# Fitting a helical minibinder to SatD

The target, a SatD family protein from Flavobacteriaceae, offers a helical surface on which hydrophobic side chains lie among charged ones, many of them acidic. A binder must cover the greasy patch while leaving those charges either a partner or access to water.

Target sequence: MKNATIAVITGDLVDSSRFSNKRMSAIIGRLNTEFKAYTKLPGDKSVEFTMFRGDSFQGIVEDPSLALSLALQIKALINSFNDADTDAGNNVPLADVRISIGIGEASYDLNAINVSNGEAFQLSGRTLDSMKSRQSKMAVTTPVTDVNDEFEVHMKFLDATTDRWSMASAEVVYYLLQDYKEQQIAQELNRSQAAINHRKKAAGWDEIRLLLRRYEQLTKKYFI

Starting binder sequence: DISPEEFVDIFKRGFLPRYREQLEEAVADGEISPEQAERAYAKAKRRLERLKRRFRRIIERRRQ

The two are predicted to dock like this:
Amino acid sequence: MKNATIAVITGDLVDSSRFSNKRMSAIIGRLNTEFKAYTKLPGDKSVEFTMFRGDSFQGIVEDPSLALSLALQIKALINSFNDADTDAGNNVPLADVRISIGIGEASYDLNAINVSNGEAFQLSGRTLDSMKSRQSKMAVTTPVTDVNDEFEVHMKFLDATTDRWSMASAEVVYYLLQDYKEQQIAQELNRSQAAINHRKKAAGWDEIRLLLRRYEQLTKKYFI
Amino acid sequence: DISPEEFVDIFKRGFLPRYREQLEEAVADGEISPEQAERAYAKAKRRLERLKRRFRRIIERRRQ
């Protein structure tokens, strides 16, 4: 067991009961592949995620300043999800996710998230439970009320932006959050660089970068 | 550091033209009427202005 101030990310798939078993399995498989990749991220601060209860996930992010970027990467991954059952030319996301980030003290085990506990877990889980009734998709909660007031404003700006993502825009954001350049994304997706640039702008990437920068400044000031 | 006013103004200058373009496409595609598009745009503007005032109050309170 470690004891520190960390971020806990808890999320669930929106309206997942409406998915076919085939679609659900595909989304879960893709999430598990993504989470496995997080264990290989560089640095001395760990990121560990697991699926639970079929359609939910929880993760420990030892450096809280990285949590919003990772949450957005997961959201972009899910909003970009596509399968063979989708009509040709459809660009409306097939899946969506609610994600709650709790920042606070925790007693945790990176190998056994389910036996971990503390303030970060409580804040993350309790906020997630309330998000459906508030029509919120992304939230950040900390033990500092003043900081929470500002994060609520930022998350409303963020939700306004991400609620309008197409599958194509979300796909581009997924790579941008991993520091890919537009030309690299164009090669990866077999698209022109002009198409990538249009999708990036349509996603609101400049506004997202501004929000991420402010999130990092606040978390470093108050919790690191 | 960016002031609350500057932060929101940058966001609005990106978001609002982009949203207008999306609404115009939806009208052209027959998904909504021009009146529905105008109402949606006005609603978005009011919401962003409320968030700006809220952000300003938070920053002012923090200075106490």

All structures and effects on binding here are computed predictions, and none has been measured.

The binder has 64 residues in two helices, so every higher residue number below belongs to the target. Both helices lay hydrophobic side chains around target Val153, His154 and Phe157, while binder arginines reach the surrounding carboxylates. Each variant is made from, and compared with, the best design so far, called the current lead.

## Gln22Met/Arg62Lys

Gln22, on helix 1, hydrogen-bonds to target Arg164, and Arg62, on helix 2, forms salt bridges with Asp146 and Glu150. When these mutations are introduced, the predicted complex is much weaker. No reliable pose emerges. Methionine cannot replace the amide's hydrogen bonding, which may contribute, but the two effects are inseparable.

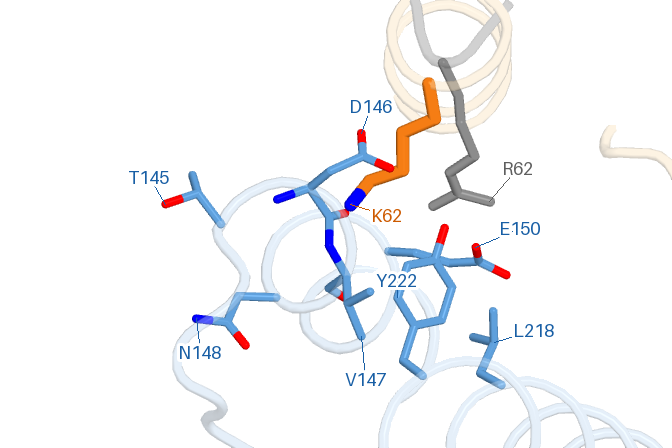
Arg62Lys overlaid on the earlier pose near target Asp146 and Glu150, with the old side chain gray, the new one orange and target residues blue. Only one of the repeated predictions is pictured each time, with dashes for its possible hydrogen bonds; only those that persist from model to model count as bonds in the text.

## Phe11Ile/Lys52Ala

Phe11, on helix 1, rests against target Phe157, Glu207 and Leu211, while Lys52, on helix 2, has no steady partner. The predicted effect on binding is favorable, and this variant becomes the current lead.

Ile11 keeps only Phe157, and Ala52 makes no lasting contact. Binder Phe15 gains Thr161, while Ile10 loses Leu210 and Phe55 loses Val153. A smaller residue 11 may let the helices settle differently, and alanine may stabilize helix 2, but neither mutation can be credited alone.

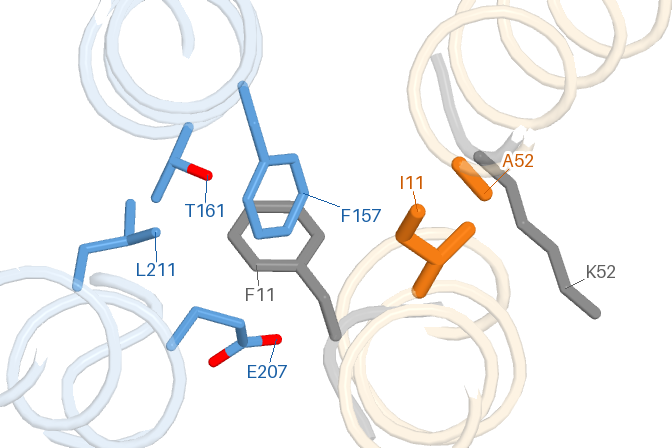
Phe11Ile/Lys52Ala, with target Phe157, Thr161, Glu207 and Leu211.

## Arg18Lys/Arg61Glu

Arg18, on helix 1, touches target Ala202 and pairs with Glu207. Arg61, on helix 2, pairs with Asp146 and Asp149. From what the model says, these mutations likely diminish binding greatly. The binder's placement is uncertain, but a carboxylate facing two aspartates plausibly turns attraction into repulsion.

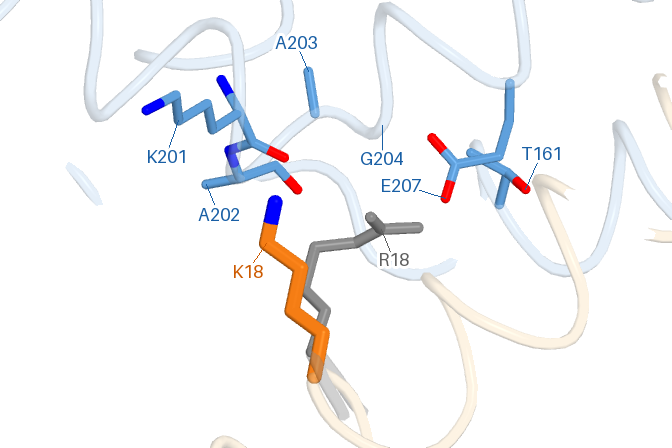
Arg18Lys overlaid on the earlier pose near target Ala202 and Glu207.

## Arg18Glu/Ile59Val

Arg18 forms its salt bridge with target Glu207, whereas Ile59, on helix 2, only grazes Glu150 and Arg214. With both replaced, the modelled complex is far weaker. It has no dependable geometry, though reversing the charge beside Glu207 seems a likelier cause than trimming a peripheral isoleucine.

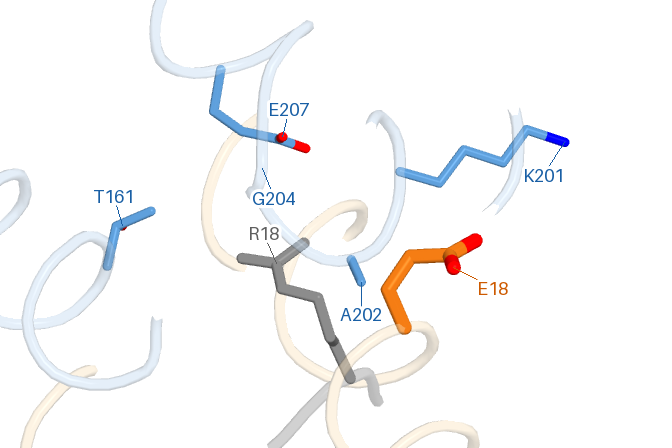
Arg18Glu, with target Lys201, Ala202 and Glu207.

## Phe7Trp/Arg62Gln

Phe7, on helix 1, nestles against target Val153, His154 and Phe157. Arg62 supplements its salt bridges with a hydrogen bond to the Asp146 backbone. The computed effect on binding is strongly detrimental.

Trp7 keeps His154 and Phe157 but loses Val153, and Gln62 finds no steady partner. The larger indole may fit this patch poorly, although it is not tested alone.

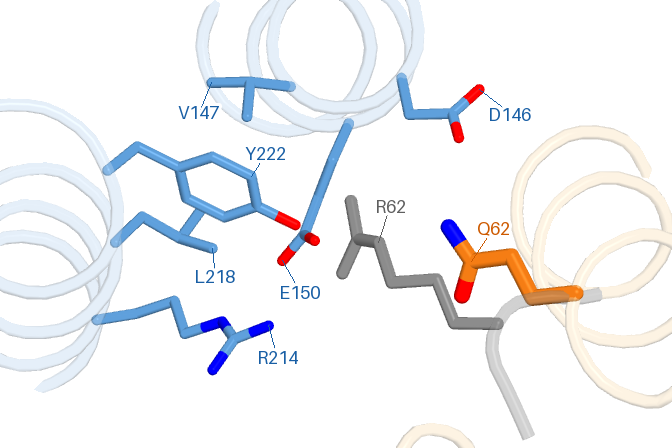
Arg62Gln, with target Asp146, Glu150 and Arg214.

## Ile2Leu/Arg62Asn

Ile2, in the binder's N-terminal loop, leans on target Arg214, while Arg62 holds Asp146 and Glu150. The model suggests that this pair sharply reduces binding. Leu2 shifts to Leu210, and Asn62 only brushes the two acids. Asparagine may be too short to hold the Asp146 backbone.

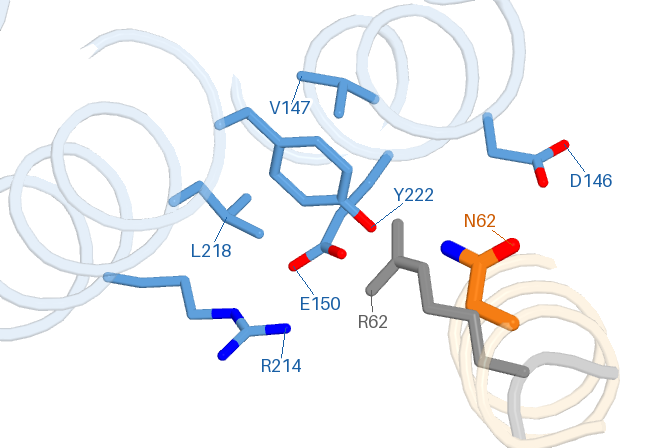
Arg62Asn, with target Asp146, Glu150 and Arg214.

## Ile2Phe/Phe55Ala

Ile2 contacts target Arg214, and Phe55, on helix 2, covers Glu150 and His154. Once both are mutated, the predicted complex is much weaker. The model cannot place the binder reliably. Removing the ring at 55 probably leaves a gap that a new ring in the loop cannot fill.

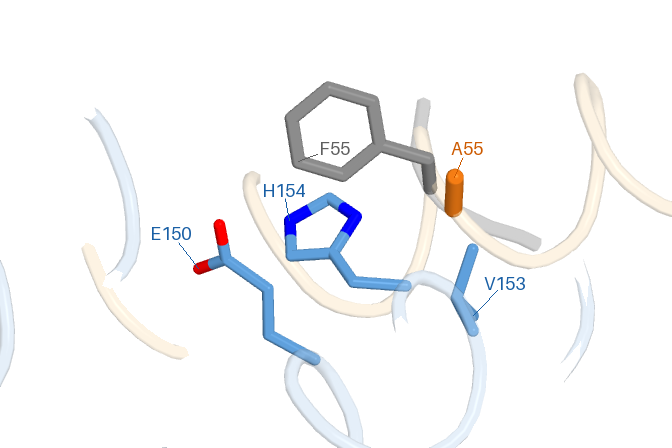
Phe55Ala overlaid on the earlier pose near target Glu150, Val153 and His154.

## Phe15Ile/Arg18Leu

On helix 1, Phe15 spans target Phe157, Ala160 and Thr161, and Arg18 pairs with Glu207. The expected effect on binding is severely detrimental. No clear arrangement results. Leucine cannot form a salt bridge and isoleucine reaches less far than phenylalanine, so either change could be responsible.

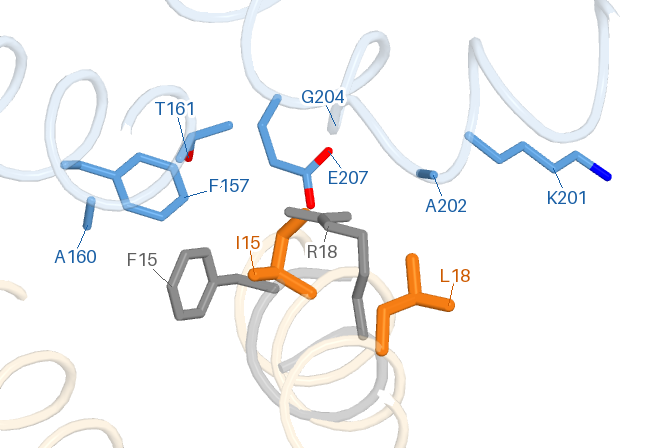
Phe15Ile/Arg18Leu overlaid on the earlier pose near target Phe157, Ala160 and Glu207.

## Asp1Tyr/Arg62Glu

Asp1, at the binder's N-terminus, forms a salt bridge with target Arg214, as Arg62 does with Asp146 and Glu150. According to the model, these mutations likely weaken binding greatly. The pose is unresolved, but tyrosine gives up a charge pair, and Glu62 would probably repel the neighboring acids.

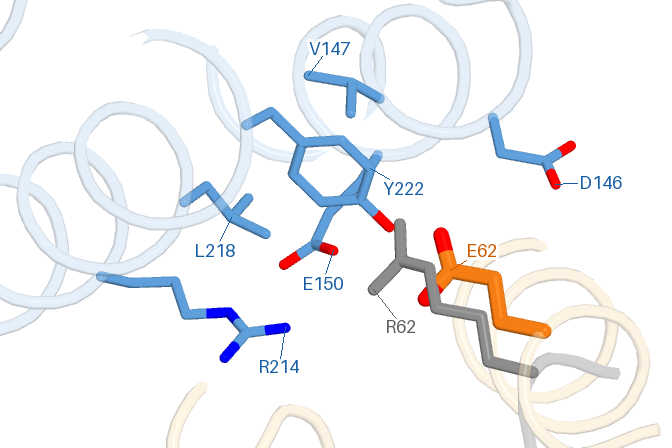
Arg62Glu, with target Asp146, Glu150 and Arg214.

## Leu48Met/Arg62Gln

Leu48, on helix 2, lies against target Phe157. Arg62 engages Asp146 and Glu150 but also sits near the like charge of Arg214. When these mutations are introduced, the predicted complex is tighter, and this variant becomes the current lead.

Met48 retains Phe157, and Gln62 keeps just the hydrogen bond to the Asp146 backbone. Binder Arg18 gains Gly204, and Phe55 regains Val153. Flexible methionine may mold to the target's ring, while neutral glutamine may relieve repulsion from Arg214. Arg62Gln fares very differently alongside Phe7Trp, so the accompanying mutation matters.

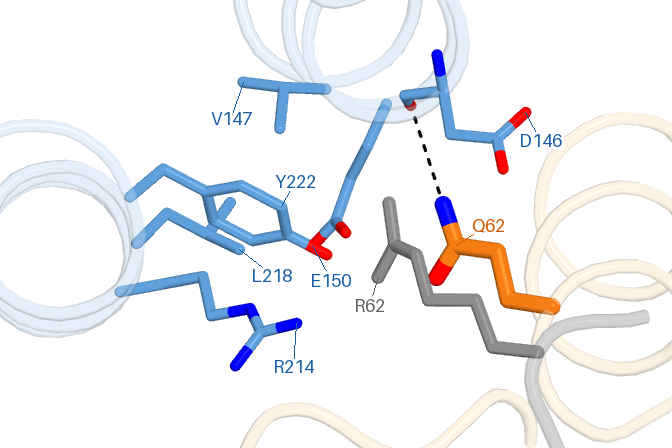
Arg62Gln, with target Asp146, Glu150 and Arg214.

## Ile2Pro/Phe7Ala

In the current lead, Ile2 touches target Leu210 and Arg214, and Phe7 touches Val153 and Phe157. The predicted effect of replacing both is highly detrimental. No trustworthy pose is found. Alanine probably leaves the hydrophobic patch partly uncovered, and proline may also constrain the loop.

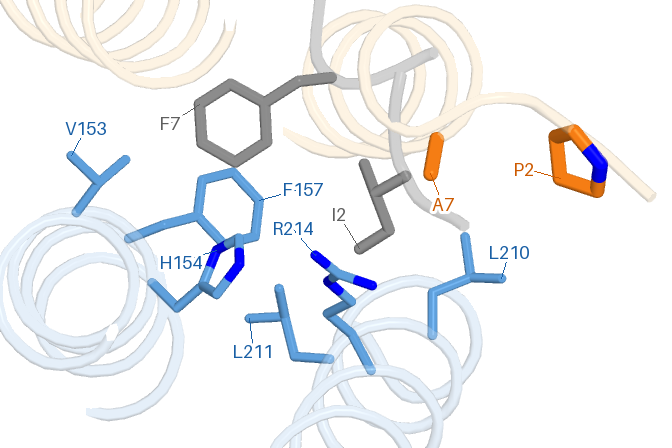
Ile2Pro/Phe7Ala overlaid on the earlier pose near target Val153, Phe157, Leu210 and Arg214.

## Phe7Ala/Gln62Leu

Phe7 sits on target Val153 and Phe157, while Gln62 hydrogen-bonds to the Asp146 backbone. By the model's account, this pair likely diminishes binding a great deal. Placement is again uncertain. Losing the ring is a recurring suspect, but leucine also lacks glutamine's hydrogen-bonding amide.

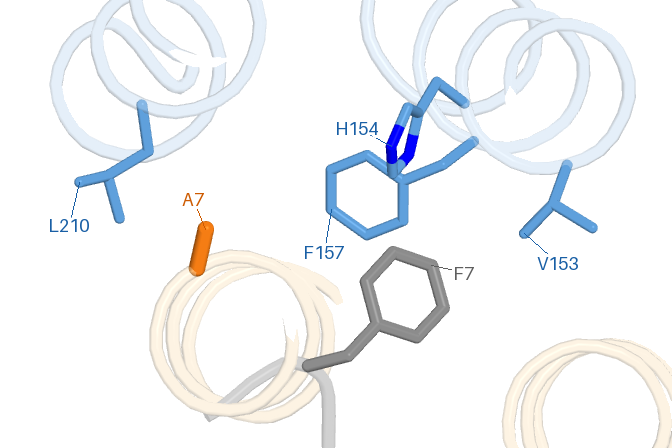
Phe7Ala overlaid on the earlier pose near target Val153, His154 and Phe157.

## Gln22Glu/Gln62Leu

Gln22 rests against target Arg164, and Gln62 holds the Asp146 backbone. With both glutamines replaced, the computed complex is far weaker.

Glu22 gains a salt bridge with Arg164, while Leu62 touches Asp146 without a hydrogen bond. Binder Phe7 trades Val153 for Leu210 and Leu211, and Ile10 loses Phe157. The new charge pair may not repay the lost hydrogen bond and altered packing.

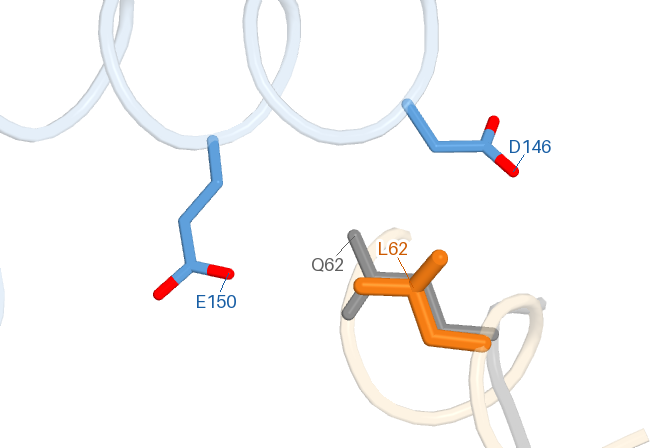
Gln62Leu, with target Asp146 and Glu150.

## Met48Lys/Gln62Leu

Met48 contacts target Phe157, and Gln62 bonds to the Asp146 backbone. The modelled effect on binding is strongly detrimental. Without a reliable pose, the likely costs are burying a charge at the hydrophobic patch and losing that hydrogen bond.

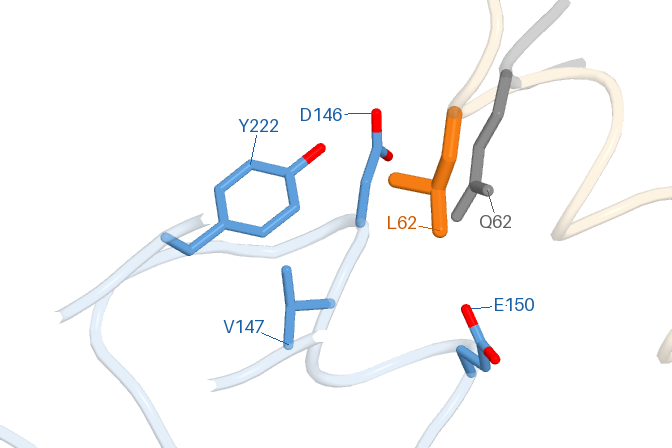
Gln62Leu, with target Asp146, Val147, Glu150 and Tyr222.

## Phe7Ala/Phe55Gly

Phe7 covers target Val153 and Phe157, and Phe55 covers Glu150, Val153 and His154. The model indicates that removing both rings likely cuts binding sharply. No convincing complex appears. Both helices probably lose hydrophobic packing, and glycine may additionally loosen helix 2.

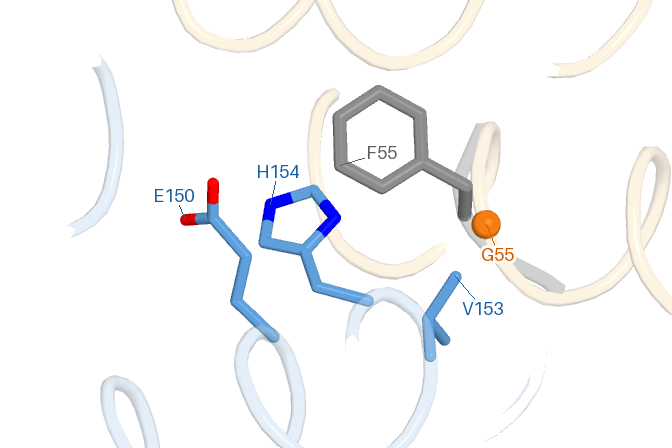
Phe55Gly overlaid on the earlier pose near target Glu150, Val153 and His154.

## Ile2Pro/Gln22Glu

Ile2 lies against target Leu210 and Arg214, and Gln22 against Arg164. When these mutations are introduced, the predicted complex is much weaker.

Pro2 keeps only Leu210, and Glu22 pairs with Arg164. Binder Phe7 leaves Val153 and Phe157 for His154, Leu210 and Leu211, and Ile10 also loses Phe157. As in the other Glu22 variant, disturbed central packing may outweigh an added salt bridge.

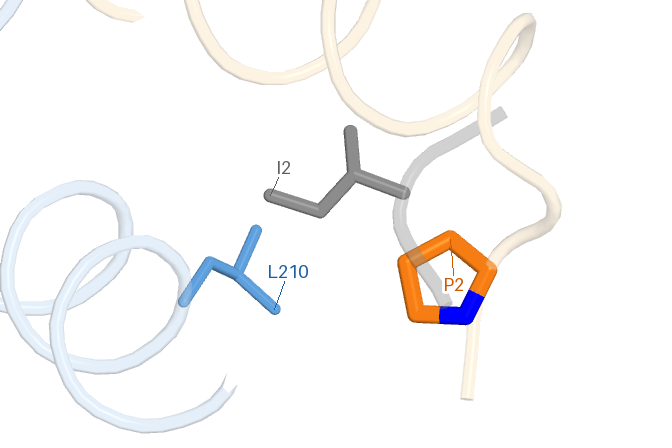
Ile2Pro near target Leu210, with the old binder overlaid on the new pose.

## What this target wants from a binder

The best design carries Phe11Ile/Leu48Met/Lys52Ala/Arg62Gln. It is predicted to bind far better than the starting design, with a confidently modelled interface.

Final sequence: DISPEEFVDIIKRGFLPRYREQLEEAVADGEISPEQAERAYAKAKRRMERLARRFRRIIERQRQ

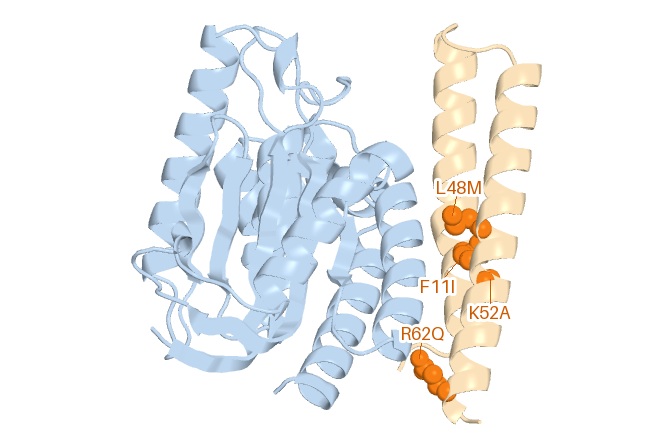
The whole final complex, with the target pale blue, the binder pale orange and side chains that differ from the start as orange spheres.

The predictions favor a hydrophobic cluster around target Phe157, supplied by binder Phe7, Ile10, Ile11, Phe15, Met48 and Leu51, with Phe55 covering Val153 and His154. Fit appears to matter more than bulk: the favored design keeps phenylalanine at 7, 15 and 55 but uses the smaller isoleucine at 11 and flexible methionine at 48.

Around that cluster, they favor arginines facing acids, with Arg18 at Glu207, Arg54 at Glu152, and Arg61 at Asp146 and Asp149. Position 62 can do without a charge when glutamine reaches the Asp146 backbone. At the edges, Ile2 stays against Leu210 and Arg214, and Tyr19 and Gln22 against Arg164.

Because every variant changes two residues, advice on single positions remains an inference. With that caution, the predictions argue against stripping the rings at 7 and 55, placing acids at 18, 61 or 62, putting lysine at 48 or leucine at 62, and accepting a peripheral salt bridge at the expense of packing on target Phe157.